# Mutations in a nanobody against a beetle peptidoglycan-recognition protein

The target was a peptidoglycan-recognition protein from Chrysomeloidea.

Target sequence: MLGSIDNIIFLVSLSGFIHFTEASCPNIISRSSWGAVPAKSRQNLSQNPPPYVVVHHSETPACQTTEKCKQRIKNIQYDHMTNRNWQDIGYNFLIGGDGNIYEGRGWGTHGSHVPKYNRRSIGICLIGDFTRNPPPSVQLTALNDLISCASDTNNIRSDYHLIGHRQGRETDCPGDALFEEVKRMPHWEAHPN

Starting nanobody, numbered sequentially along the chain: QVQLVESGGGVVQTGDSLMLSCTVSGHISFRYAAGWFRQTPRKQREFVAAISWSGDSTIYGNSVKGRFTVSRDNAKNMVYLRMNSLKPEDTAVYFCAVEYGVVVELFNEEFYDYWGQGTQVTVSS

All structures and binding outcomes described here were computed rather than measured.

## G101T and D113S

The affinity of the G101T/D113S mutant was estimated to be lower than that of the parent sequence, which was retained. In CDR3, G101 had grazed the target's N75, while D113 had lain against target P61 and formed salt bridges with K68 and R72. The mutant could not be placed reliably. Serine cannot balance those positive charges, although crowding from threonine could also have contributed.

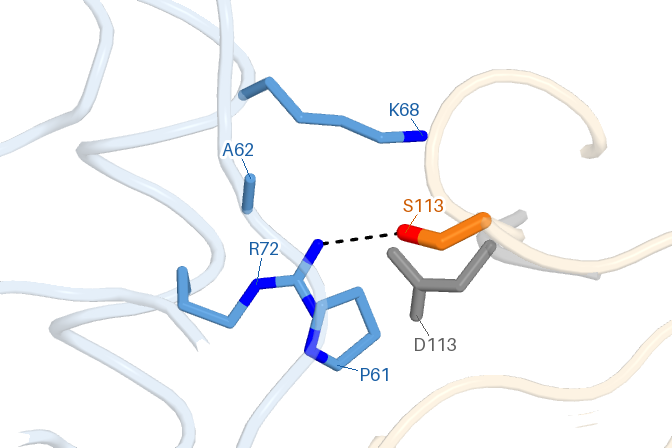
D113S near target P61, K68 and R72, with the old side chain gray, the new one orange and target residues blue. In every panel, a dashed line is a polar contact in that particular model; the text counts only contacts that most of the models share.

## R31W and E99L

With R31W and E99L, the binder was expected to bind more tightly, and this mutant became the parent sequence. In CDR1, tryptophan rested against the target's N83, which arginine had scarcely reached. In CDR3, leucine gave up the glutamate's hydrogen bond to target N75 and found no lasting partner. A backbone hydrogen bond to N75 also passed from binder Y100 to V103, suggesting that the loop had resettled.

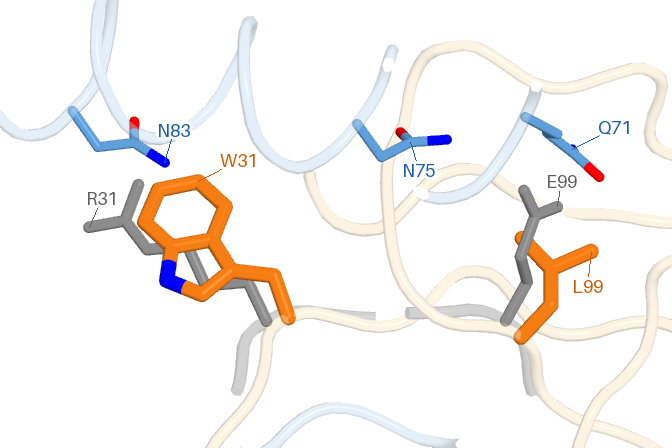
R31W and E99L with target Q71, N75 and N83.

## G101Q and E110V

Together, G101Q and E110V sharply reduced predicted binding and were discarded. Both CDR3 residues had made only glancing contacts, G101 with the target's N75 and E110 with its K68, yet the mutant had no dependable binding geometry. Such sparse contacts did not explain the loss. Glycine may have permitted a backbone shape that larger residues disfavor.

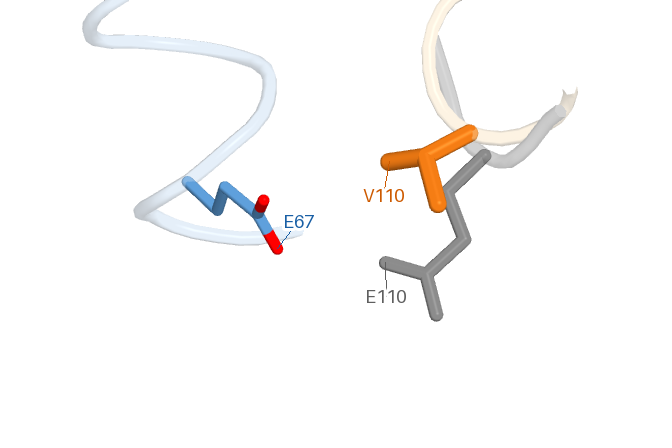
E110V beside target E67.

## G101W and V102L

The G101W/V102L mutant's predicted engagement with the target faded greatly, and the parent sequence stood. Binder V102 had packed against target Y78 and hydrogen-bonded through its backbone to N75, which G101 only brushed. No convincing complex emerged for the mutant. Both mutations added bulk, plausibly too much for a loop lying so close to the target's helix.

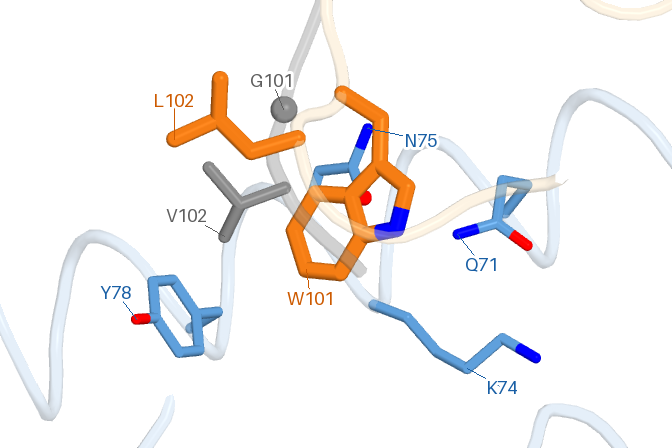
G101W and V102L with target Q71, K74, N75 and Y78.

## V104I and Y114R

The estimated affinity of the V104I/Y114R mutant fell far below that of the parent sequence, so neither mutation was kept. In CDR3, V104 had rested on the target's Q71 and Y114 on its P61, but the mutant's placement was uncertain. Aromatic rings pack well against proline, and arginine may have been a poor substitute near an already positive patch. The effect of isoleucine's extra carbon could not be separated.

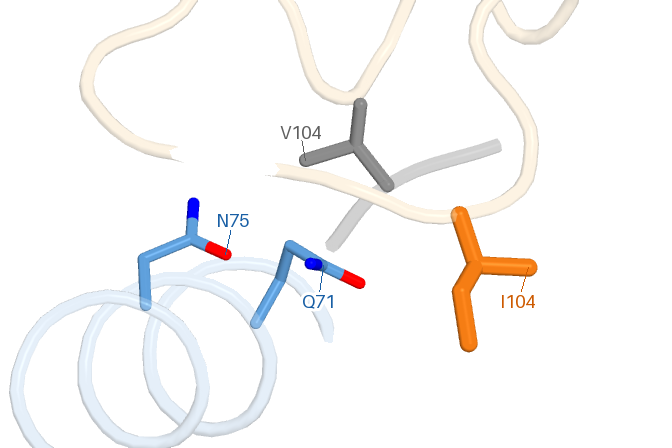
V104I beside target Q71 and N75.

## W31R and V102S

With W31R and V102S, tighter binding was expected, and the mutant became the parent sequence. Restoring arginine in CDR1 reduced the contact with target N83 to a graze, so the tryptophan had evidently been dispensable. Binder S102 kept the backbone hydrogen bond to target N75 but lacked valine's packing against Y78, and binder F111 lost touch with target E67. These contacts did not account for the gain.

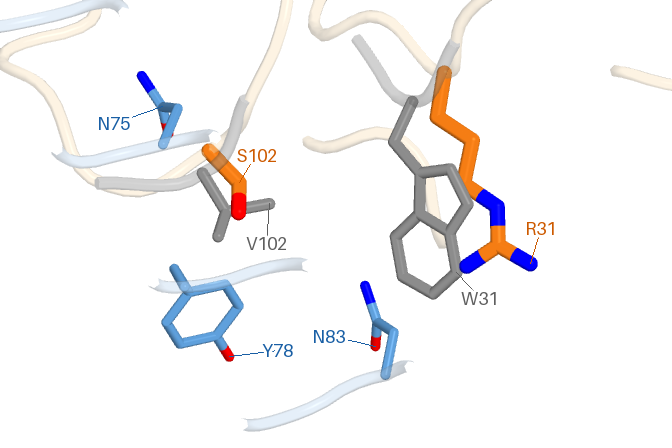
V102S and W31R with target N75, Y78 and N83.

## Y100N and S102P

In this binder, Y100N with S102P severely weakened predicted binding and was rejected. Binder Y100 had bridged the target's loop residues T60 and P61 and its helical residues R72, N75 and I76, while the S102 backbone had bonded to N75. The mutant yielded no reliable complex. Asparagine probably could not fill the tyrosine's space, and proline both restricts the backbone and removes its hydrogen-bond donor.

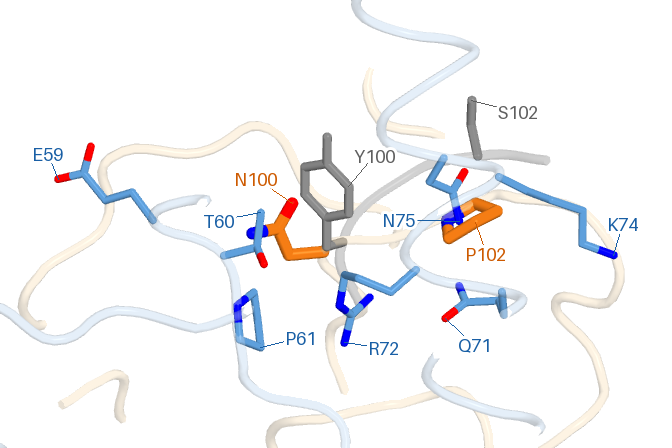
Y100N and S102P overlaid on the parent's pose, with target residues including T60, P61, R72 and N75.

## V103Y and F111W

The V103Y/F111W mutant's engagement with the target was predicted to intensify, and it became the parent sequence. At binder position 103, valine had packed against target Y78; tyrosine also reached K74 and made a backbone hydrogen bond to N75. Farther along CDR3, W111 covered target K68 and Q71, as phenylalanine had. Larger rings may have buried more of these long side chains, whose carbon stems offer a nonpolar surface.

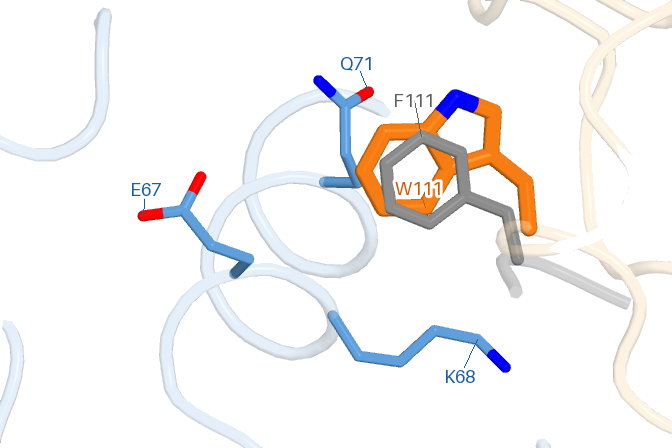
F111W with target E67, K68 and Q71.

## Y100F and D113G

The Y100F/D113G mutant's affinity was estimated to be much lower than that of the parent sequence, which remained in place. No trustworthy arrangement was found. Phenylalanine preserved the ring that had sat between the target's loop and helix, whereas glycine removed the carboxylate paired with target K68 and R72. The lost charge seemed the likelier cause, though a role for the tyrosine hydroxyl was not excluded.

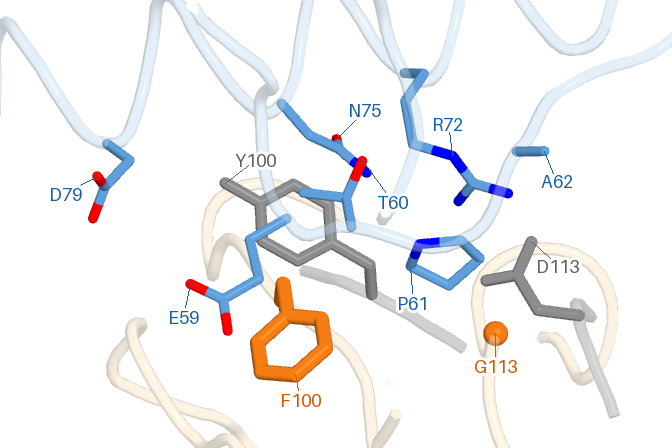
Y100F and D113G with target residues including T60, P61, R72 and N75.

## S102D and D113Y

With S102D and D113Y, the binder was expected to bind far less tightly, and both were dropped. The mutant's position on the target was unresolved. Its net charge was unchanged, but a carboxylate had moved from beside target K68 and R72 to the position that bonded to neutral N75. Charge therefore appeared to matter locally, although tyrosine's bulk could also have interfered.

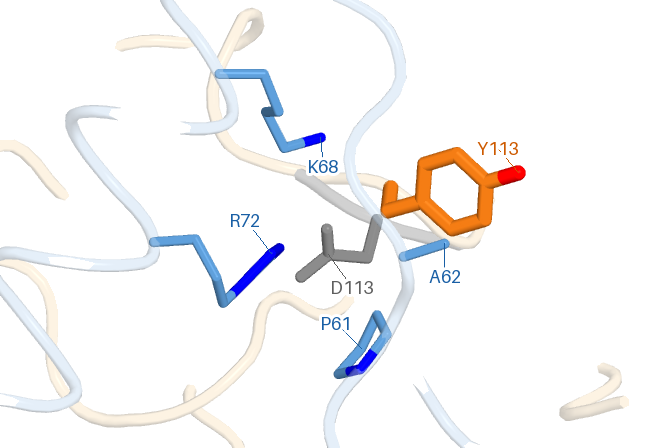
D113Y overlaid on the parent's pose, with target P61, A62, K68 and R72.

## S29R and Y103V

The combination of S29R and Y103V boosted predicted binding and became the parent sequence. In CDR1, serine had hydrogen-bonded to target D129 and the backbone of E59. Arginine traded those bonds for a salt bridge with E59 while still packing against it, a plausible source of the gain.

The restored V103 lost contact with target K74 but kept its backbone bond to N75 and lay against N75 and Y78. Binder S102 also gained packing against Y78, while binder Y112 lost a backbone bond to target K68.

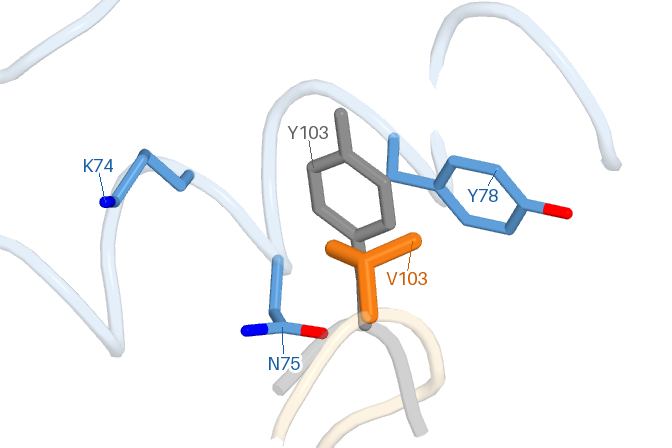
Y103V with target K74, N75 and Y78.

## V103T and V104E

Predicted engagement faded in the V103T/V104E mutant, which was not retained. Binder residue 103 left target N75 and Y78 for Q71, and E104 lost valine's contact with Q71 without finding a stable replacement. Binder S102 also left Y78. New hydrogen bonds from binder R31, Y100 and S102 to target N83, N75 and Q71, respectively, did not compensate, suggesting that nonpolar packing mattered more here.

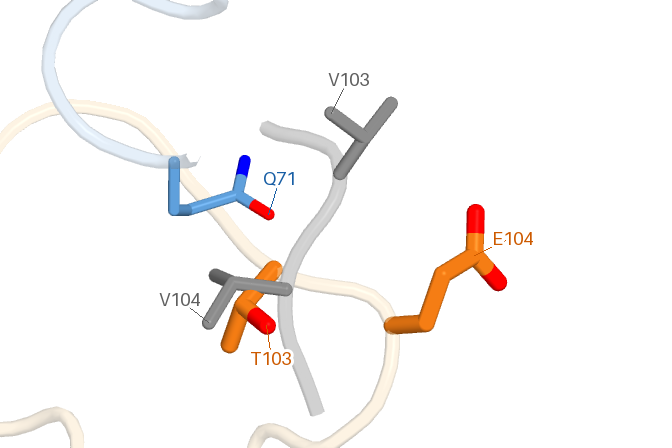
V103T and V104E near target Q71, with the parent binder overlaid on the mutant's pose.

## Y100V and S102T

The Y100V/S102T mutant's estimated affinity was far lower than that of the parent sequence, and it was set aside. Of the tyrosine's broad packing, V100 kept only target P61, adding a backbone bond to R72. T102 preserved serine's contacts with target N75 and Y78, pointing to the missing ring as the main cause. Elsewhere, binder H27 lost its bond to target D129, binder F30 slid from P61 to T60, and binder V103 stopped packing against N75.

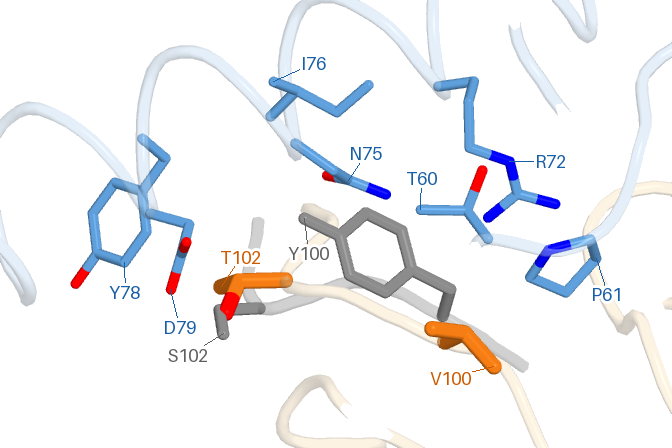
Y100V and S102T with target residues including T60, P61, R72, N75, I76 and Y78.

## V104L and Y114L

With V104L and Y114L, much weaker binding was expected, and the parent sequence was kept. The mutant could not be positioned with confidence, leaving the former contacts of binder V104 with target Q71 and binder Y114 with target P61 in doubt. Both leucines were hydrophobic, so shape may have mattered: one was longer than valine, and the other lacked tyrosine's flat face.

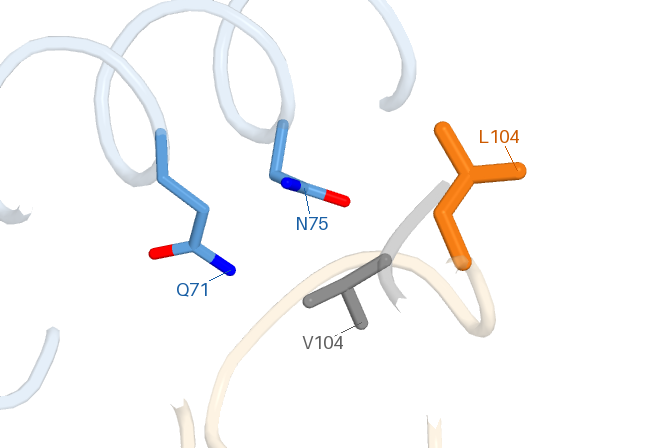
V104L overlaid on the parent's pose, with target Q71 and N75.

## S102G and Y112I

Introducing S102G and Y112I reduced predicted binding, and neither was carried forward. Binder residues 102 and 103 both lost their hold on target N75 and Y78, perhaps because glycine loosened the loop. I112 made a backbone bond to target K68, which tyrosine had only skimmed. Binder Y100 gained a backbone bond to N75, and binder E105 packed and hydrogen-bonded with target Q71, but these gains apparently fell short.

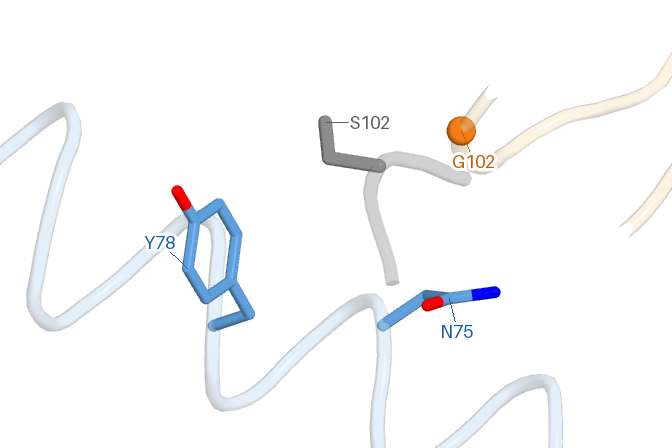
S102G with target N75 and Y78.

## F30L and D113I

The F30L/D113I mutant's predicted engagement dropped steeply, and it was discarded. Both original residues had lain against target P61, F30 from CDR1 and D113 from CDR3. The mutant had no well-defined binding mode. Isoleucine could offer packing but no salt bridges to target K68 and R72, consistent with the other replacements of D113, though losing the phenyl ring may have added to the damage.

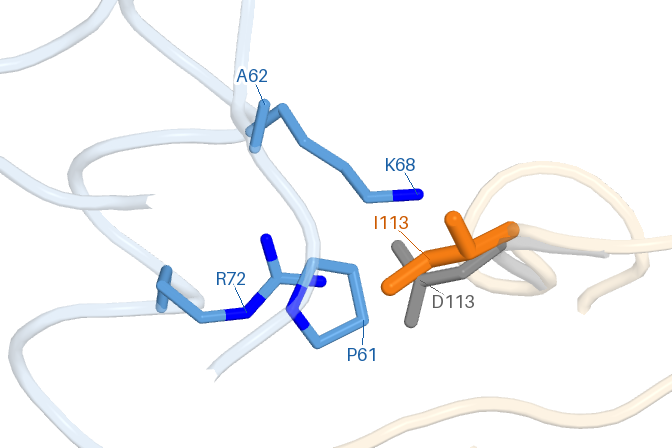
D113I overlaid on the parent's pose, with target P61, A62, K68 and R72.

## F30M and W111K

Affinity for the F30M/W111K mutant was estimated to be far below that of the parent sequence, which stayed unchanged. Binder W111 had spanned target E67, K68 and Q71 and made a backbone bond to K68; lysine only packed and hydrogen-bonded with Q71. Binder residue 30 moved from target P61 to D79.

The whole binder shifted. Its Y100 left target P61 and R72, its H27 exchanged target D129 for E59, and its Q1 bonded to D129. The two lost rings may have helped fix its orientation.

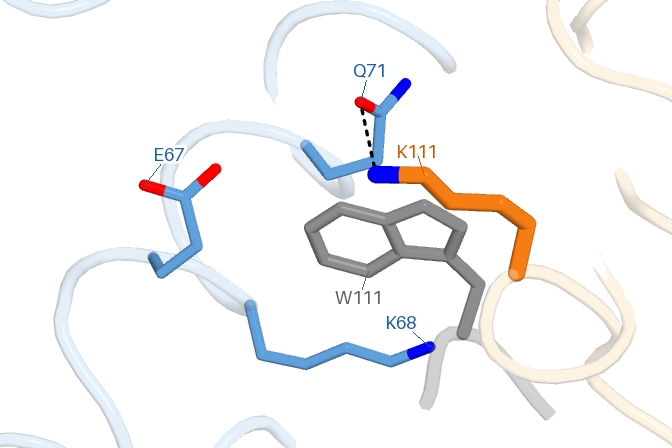
W111K with target E67, K68 and Q71.

## S102N and W111S

With S102N and W111S, the binder was expected to bind much less tightly, and the mutant was rejected. The backbone bonds from binder residues 102 and 111 to target N75 and K68, respectively, survived. However, N102 no longer packed against target Y78, and S111 lost the tryptophan's packing across E67, K68 and Q71. Backbone bonds alone seemed insufficient without that side-chain cover.

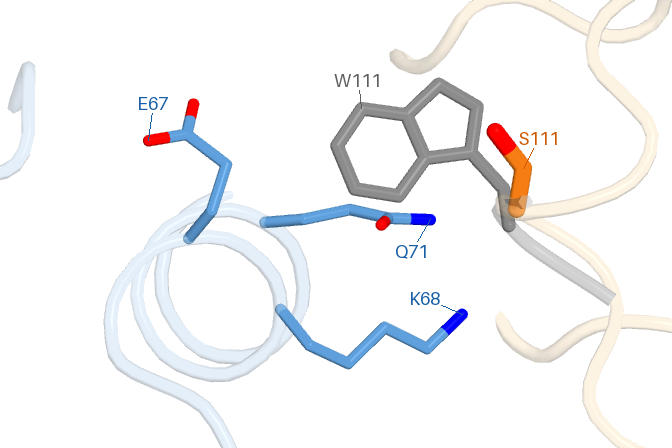
W111S with target E67, K68 and Q71.

## What the predictions favored

The best design carried S29R, E99L, V102S and F111W. It had a confidently modelled interface and was predicted to bind far better than the starting nanobody.

Its sequence was: QVQLVESGGGVVQTGDSLMLSCTVSGHIRFRYAAGWFRQTPRKQREFVAAISWSGDSTIYGNSVKGRFTVSRDNAKNMVYLRMNSLKPEDTAVYFCAVLYGSVVELFNEEWYDYWGQGTQVTVSS

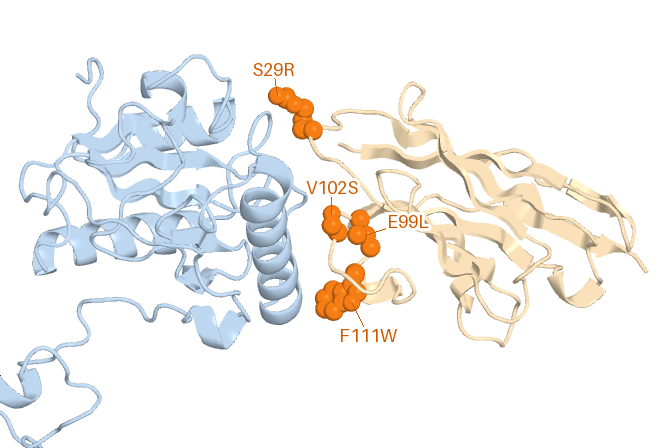
The final complex, with the target pale blue, the binder pale orange and side chains differing from the start as orange spheres.

Because mutations came in pairs, the preferences at single positions remained inferences. The predictions favored a CDR3 laid along the target's helix, with tyrosine at binder position 100 bridging to the neighboring loop, a large aromatic residue at 111 over target E67, K68 and Q71, and aspartate at 113 paired with target K68 and R72. Between these anchors, they favored glycine at 101, serine at 102 and compact valines at 103 and 104, with the backbones of 102 and 103 bonding to target N75 and side chains resting on Y78 and Q71. Tyrosine was also accommodated at 103.

At the target's loops, the favored binder placed the rings of F30 and Y114 against P61, R29 against acidic E59, and H27 within hydrogen-bonding reach of D129. The predictions disfavored mutants that removed the charge at 113, added a side chain at 101, replaced the rings at 30, 100, 111 or 114 with nonaromatic residues, or made the valine pair polar, even where new hydrogen bonds formed.